# Minibinder design against a nicotinamide-nucleotide amidohydrolase family protein

The target was a nicotinamide-nucleotide amidohydrolase family protein from Nesterenkonia, or possibly one domain of it.

Target sequence: MSPNRDDIELIQRMGHRGISLATAESLTAGALAARIAEVPGASVALLGGVIAYCNEVKQETLGVDSGLLEEKGAVDGEVAAQMAAGAAAACHAGIGVSTTGVAGPEPHQGKPVGTVYVGISADARVVGRYRLSLPEDCAECPAEEGLAGYRLLELDGDRASIRQASVEAALKLVRDLLHTEPAGLPEAP

Starting binder sequence: SMTQEELVDKIYILLYRFYRAVDAGDEERAARLAEILLELIEESEDPRFEEIYEYIEEFRARYLAKQ

Predicted structure:
Amino acid sequence: MSPNRDDIELIQRMGHRGISLATAESLTAGALAARIAEVPGASVALLGGVIAYCNEVKQETLGVDSGLLEEKGAVDGEVAAQMAAGAAAACHAGIGVSTTGVAGPEPHQGKPVGTVYVGISADARVVGRYRLSLPEDCAECPAEEGLAGYRLLELDGDRASIRQASVEAALKLVRDLLHTEPAGLPEAP
Amino acid sequence: SMTQEELVDKIYILLYRFYRAVDAGDEERAARLAEILLELIEESEDPRFEEIYEYIEEFRARYLAKQ
Repeated sequence: MSPNRDDIELIQRMGHRGISLATAESLTAGALAARIAEVPGASVALLGGVIAYCNEVKQETLGVDSGLLEEKGAVDGEVAAQMAAGAAAACHAGIGVSTTGVAGPEPHQGKPVGTVYVGISADARVVGRYRLSLPEDCAECPAEEGLAGYRLLELDGDRASIRQASVEAALKLVRDLLHTEPAGLPEAP
Repeated sequence: SMTQEELVDKIYILLYRFYRAVDAGDEERAARLAEILLELIEESEDPRFEEIYEYIEEFRARYLAKQ
């Protein structure tokens, strides 16, 4: 299967900039990382990922707050943002991206089928170097140093199409984050 | 001792903190970060920081003139 042209451009841009990526995947269960790995030379950007299919892995491996998981459940924007940051920390990547949502056929924890959060994080080094900011349609979440946030999707279709659309949306969020090229000078006060 | 890569990474982390302090109006914190940044950038001898060095130096000068 030939890699997608947008995926090739993303990986090349990340490699050129020395920016690495890690994935945290719930509903996509490795399909996001596999999609990225279709690009020849993906290792210039993709360092690794965690399939965090259960809450224990989200909590213990990715460091997602247990109180948040108890209160909101796994299908939540702040959970997605923490998953992204946790995968980036675990893999020592500059950017993390995550997926958590309801692929169906049944609703989950009061959320309808097709409810998907894509989380994103970037560490202080990458944010400082490239003066990154979240896309306008992202909700901002707390971050110790750097940025974190998420995008909510309301997807239609069956389980397979929802999982595939989640992969596309995660890659689009990474592209959107990196679309803001710095001017010749860093933005300074 | 710090490798060149580690020094450059540290500079970028401190730049993030500096911009955040300026955006928040915390001029005292920004000035403290400016002092550290100027030293590290000089130590790096890395030309990519030339323009930001001048900006930080001007920020520090303006801050000191207010004291």

All structures and binding effects here are model predictions, and experiments might show something different.

## 1. Tyr16Met + Arg17Gln

Tyr16Met + Arg17Gln, both in binder helix 1, was predicted to be deleterious relative to the starting design. The edits replaced an aromatic ring with a flexible chain and removed a positive charge. Neither design could be placed reliably on the target, so contacts offered no explanation. The starting design remained the baseline.

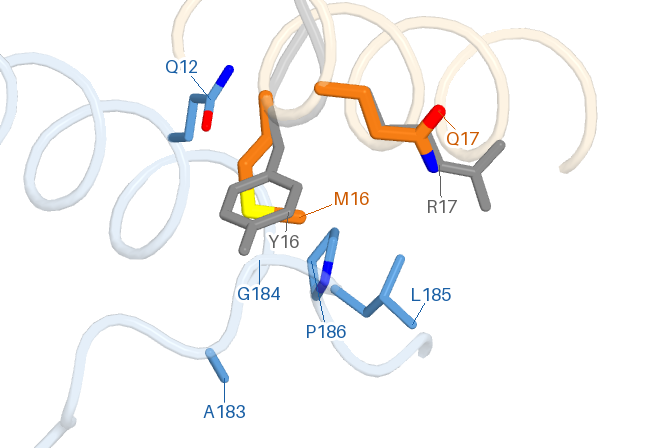
Tyr16Met + Arg17Gln near target Gln12 and Ala183 to Pro186, with the old binder laid onto the new pose, old side chains gray, new ones orange and target residues blue. Here and below, any dashes link polar atoms that lie close in one sampled model; the discussion ignores those that don't recur across predictions.

## 2. Tyr16Phe + Glu51Val

Tyr16Phe + Glu51Val was predicted to be beneficial and became the baseline. A well-defined pose emerged, with binder Phe16 against target Ala124, Val127, Glu145 and Gly146. A ring without a hydroxyl may have suited the nonpolar alanine and valine better. Binder Val51, in helix 3, made no consistent contact, but the two edits' effects could not be separated.

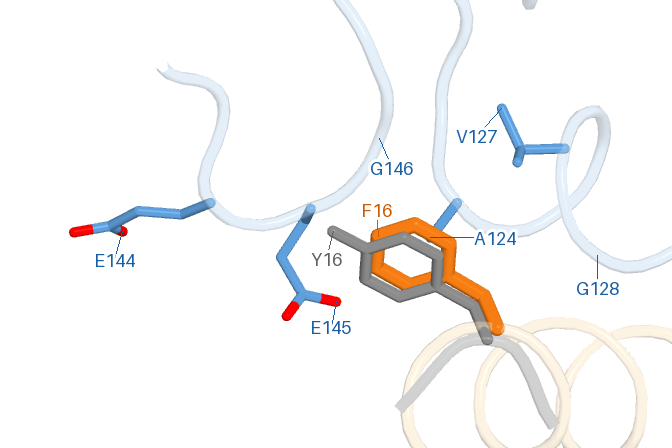
Tyr16Phe among target Ala124, Val127, Glu145 and Gly146.

## 3. Tyr19Gln + Ile52Phe

The prediction for Tyr19Gln + Ile52Phe was strongly deleterious, and both edits were dropped. Binder Tyr19 in helix 1 had rested on target Arg131, Leu185 and Pro186, and binder Ile52 in helix 3 on the same leucine. The variant had no reliable pose. Polar glutamine may have been a poor match for this largely nonpolar patch, or phenylalanine too bulky.

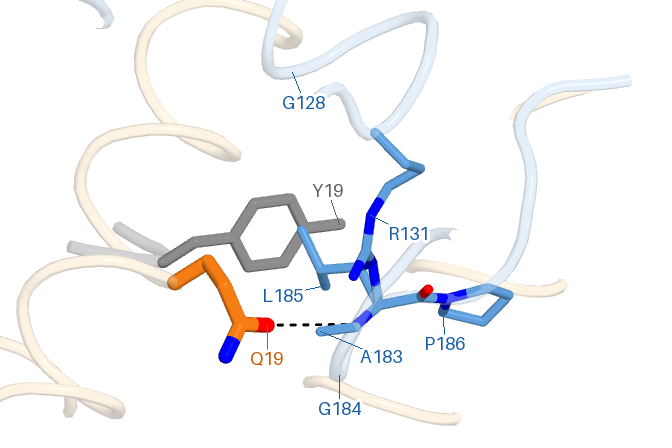
Tyr19Gln beside target Arg131, Leu185 and Pro186.

## 4. Arg48Glu + Arg62Lys

Arg48Glu + Arg62Lys, both in helix 3, was predicted to be beneficial and was carried forward. Binder Arg48 had sat close to target Arg129, whereas Glu48 formed a salt bridge with it, plausibly turning repulsion into attraction. Binder Lys62 kept the arginine's contact with target Ala188 and also reached Pro189. Either gain could have offset the loss of binder Ile52's contact with target Leu185.

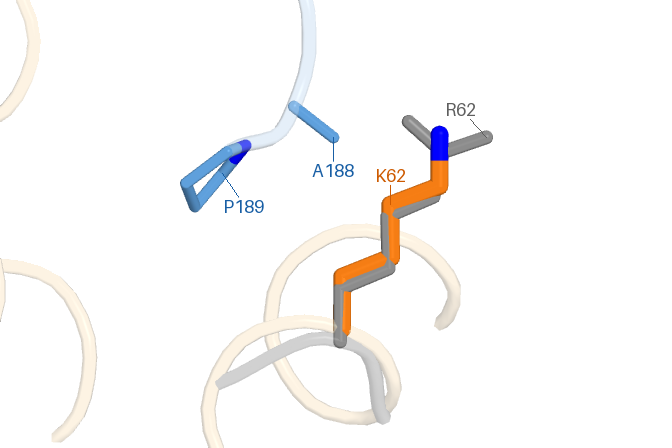
Arg62Lys next to target Ala188 and Pro189.

## 5. Asp9Lys + Tyr55Leu

Asp9Lys + Tyr55Leu had a strongly deleterious predicted effect, so the baseline stayed. Binder Asp9 in helix 1 had lain against target Arg125. Binder Tyr55 in helix 3 had covered target Leu185 and Pro186, hydrogen-bonding to the proline's backbone. The pose became uncertain, perhaps because lysine repelled the arginine or because leucine could not replace the ring's broad surface.

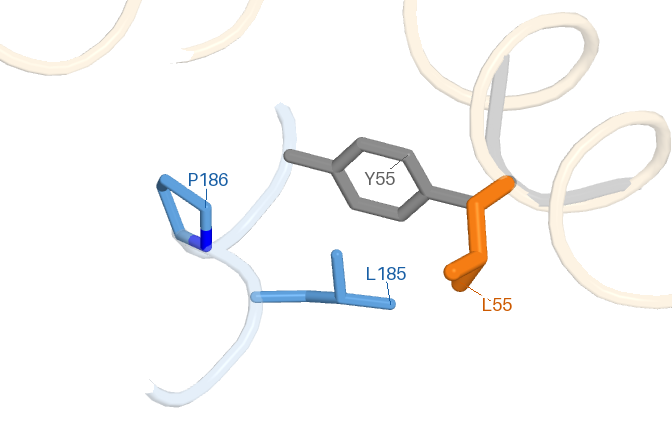
Tyr55Leu by target Leu185 and Pro186, with the variant laid onto the earlier design's pose.

## 6. Leu15Phe + Lys66Arg

Predicted to be beneficial, Leu15Phe + Lys66Arg entered the baseline. In binder helix 1, Leu15 had made no lasting contact, while the larger Phe15 grazed target Gly128 and Leu185. In helix 3, Lys66 had leaned on target Pro189, and Arg66 hydrogen-bonded to its backbone.

Binder Val22 also gained contact with that proline, although Tyr19 left target Arg131 and binder Tyr55 lost its hydrogen bond. A better hold on the target's C-terminal residue may have outweighed these losses.

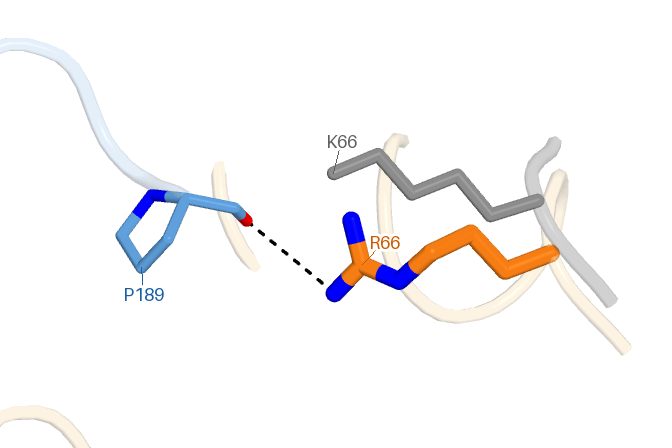
Lys66Arg alongside target Pro189.

## 7. Tyr12Met + Tyr55Phe

Tyr12Met + Tyr55Phe was predicted to be highly deleterious and was discarded. Binder Tyr12 in helix 1 had spanned target Arg125, Gly128 and Arg129, while binder Tyr55 had contacted target Leu185, Pro186 and Ala188. No dependable pose remained. Glycine leaves room on a helix surface for a flat ring, which methionine may have filled poorly, though losing the Tyr55 hydroxyl could also have mattered.

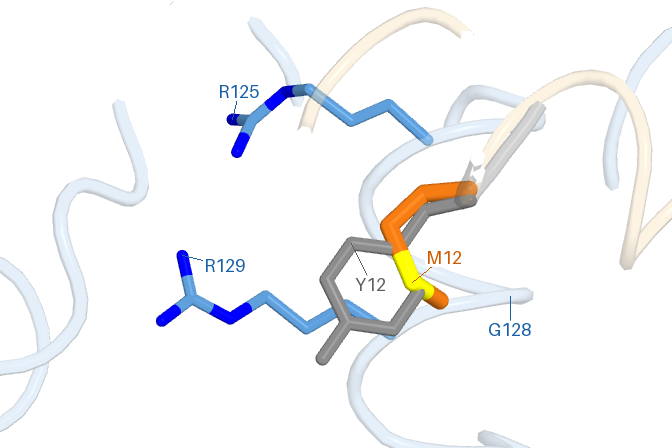
Tyr12Met at target Arg125, Gly128 and Arg129, with the variant superposed on the earlier pose.

## 8. Val22Ile + Asp23Lys

The helix 1 pair Val22Ile + Asp23Lys was predicted to be beneficial and was kept. Binder Ile22 touched target Pro189 just as valine had, and neither residue at binder position 23 engaged the target consistently. Isoleucine's extra carbon may have improved the fit, but the contacts did not explain the gain.

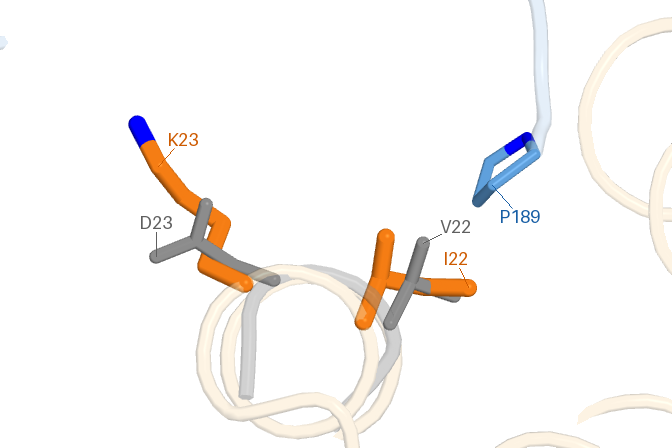
Val22Ile + Asp23Lys with target Pro189.

## 9. Tyr19Val + Phe49Leu

A beneficial effect was predicted for Tyr19Val + Phe49Leu, which became the baseline. Binder Tyr19 had contacted target Leu185, whereas Val19 had no stable partner. Position 49 in helix 3 had none before or after. Binder Phe15 also lost contact with Leu185, while binder Val51 gained it. The smaller side chains may have let the helices settle differently around this target leucine.

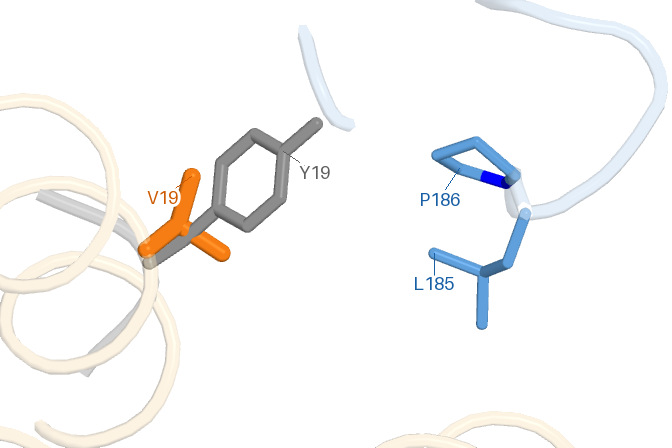
Tyr19Val near target Leu185 and Pro186.

## 10. Arg17Thr + Glu58Tyr

Arg17Thr + Glu58Tyr was predicted to be strongly deleterious, leaving the baseline unchanged. Binder Arg17 had formed a salt bridge with target Glu145. Binder Glu58 in helix 3 had touched target Ala188, close to the like-charged Glu187. Despite removing that possible repulsion, the variant could not be placed with confidence. The lost salt bridge or tyrosine's bulk may have been responsible.

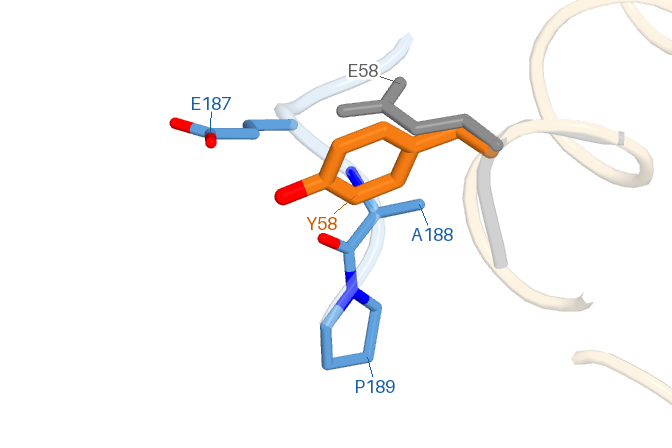
Glu58Tyr by target Glu187, Ala188 and Pro189, with the variant overlaid on the earlier pose.

## 11. Phe16Ile + Lys62Arg

For Phe16Ile + Lys62Arg, the predicted effect was highly deleterious, and neither edit was kept. Binder Phe16 had nestled among target Ala124, Val127, Glu145 and Gly146. Binder Lys62 had a salt bridge to target Glu187, a hydrogen bond to the Ala188 backbone and contact with Pro189.

The variant lacked a trustworthy pose. Because Arg62 had been compatible with one in variant 2, replacing the ring with branched isoleucine seemed the likelier cause, though it was not tested alone.

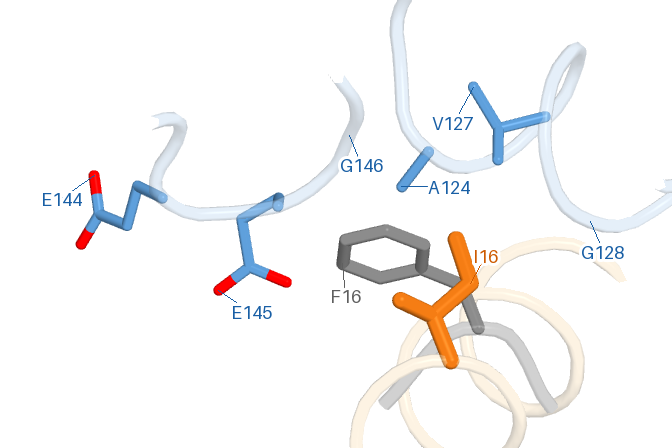
Phe16Ile among target Ala124, Val127, Glu145 and Gly146.

## 12. Arg20Met + Ile22Leu

Arg20Met + Ile22Leu, in helix 1, was predicted to be deleterious and was set aside. Binder Arg20 had donated a hydrogen bond to the backbone of target Glu144, which methionine's side chain could not do. Binder Leu22 still met target Pro189. Elsewhere on the binder, Lys62 lost contact with that proline and Arg66 regained a hydrogen bond to its backbone. The missing Arg20 bond was one plausible cost.

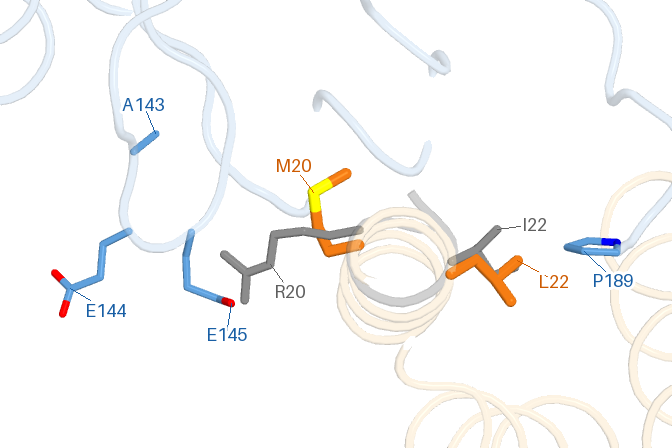
Arg20Met + Ile22Leu with target Ala143, Glu144, Glu145 and Pro189.

## 13. Tyr12Gly + Arg17Leu

A large deleterious effect was predicted for Tyr12Gly + Arg17Leu, and the baseline held. Glycine left no side chain to cover target Arg125, Gly128 and Arg129, and leucine could not form the salt bridge to target Glu145. The pose became unreliable, as in variants 7 and 10, suggesting that one or both binder positions anchored helix 1.

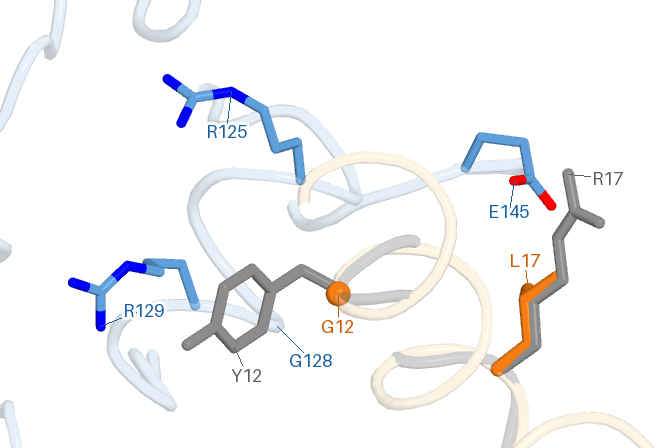
Tyr12Gly + Arg17Leu near target Arg125, Gly128, Arg129 and Glu145, with the variant laid onto the earlier pose.

## 14. Ile13Leu + Arg66Leu

Ile13Leu + Arg66Leu was predicted to be strongly deleterious and was not adopted. In binder helix 1, Ile13 had sat against target Ala124 and Arg125, whereas Leu13 only brushed them and Glu145. Binder Leu66 made fuller contact with target Pro189 than Arg66 had.

Binder Phe15 traded target Gly128 and Arg131 for Leu185. Binder Ile22 moved from target Pro189 to Pro186, which binder Val19 also reached. These shifts suggested a weaker fit against the target helix that the added loop contacts did not repay.

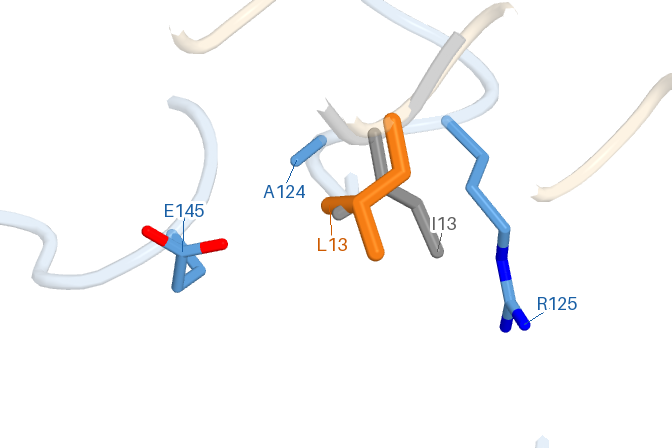
Ile13Leu facing target Ala124, Arg125 and Glu145.

## 15. Glu58His + Lys62Glu

The prediction for Glu58His + Lys62Glu was deleterious, so the baseline was retained. Binder His58 removed a like charge near target Glu187 but only skimmed Ala188. Binder Glu62 lost lysine's salt bridge and hydrogen bond, keeping marginal contact with target Ala188 and Pro189.

Binder Phe15, Val19 and Ile22 shifted as in variant 14. Binder Asp9 gained a salt bridge to target Arg125, apparently too little to compensate.

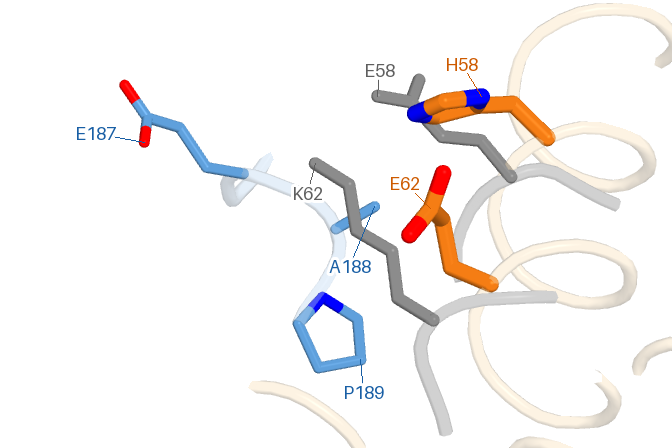
Glu58His + Lys62Glu opposite target Glu187, Ala188 and Pro189.

## Overall best design

Variant 9 was the best design, with a confidently modelled interface and a large predicted improvement over the start. It carried Leu15Phe + Tyr16Phe + Tyr19Val + Val22Ile + Asp23Lys + Arg48Glu + Phe49Leu + Glu51Val + Arg62Lys + Lys66Arg.

Final sequence: SMTQEELVDKIYILFFRFVRAIKAGDEERAARLAEILLELIEESEDPELEVIYEYIEEFRAKYLARQ

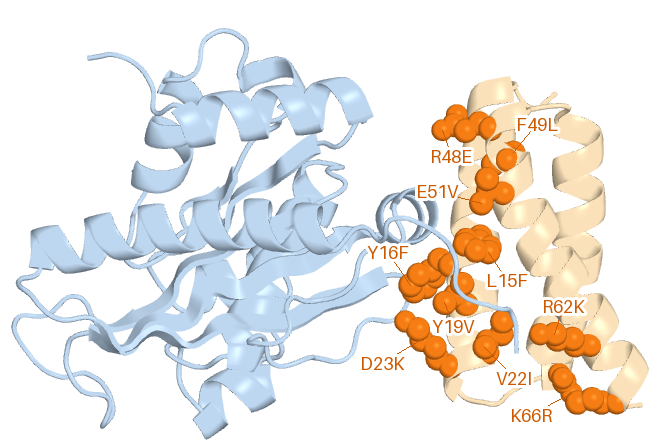
The final complex, with the target pale blue, the binder pale orange and side chains that differ from the start as orange spheres.

## What this target wants from a binder

Edits always came in pairs, so individual preferences are inferences. Against the target's Ala124 to Arg131 stretch, the predictions favored aromatic rings at binder positions 12, 15 and 16, with isoleucine at 13. Along the target's Leu185 to Pro189 tail, they favored nonpolar or aromatic surface from binder Ile22, Val51, Tyr55 and Phe59. Valine sufficed at binder position 19.

They also favored complementary charges: binder Asp9 and Glu48 opposite target Arg125 and Arg129, and binder Arg17 and Lys62 opposite target Glu145 and Glu187. Binder Arg20 and Lys62 added hydrogen bonds to the target's loop backbone.

The predictions disfavored variants that removed the binder's rings at 12, 16 or 55, reversed its charges at 9 or 62, or neutralized Arg17 or Arg20. Even the conservative Ile13Leu was part of a large predicted setback, suggesting that side-chain shape mattered as well as hydrophobicity.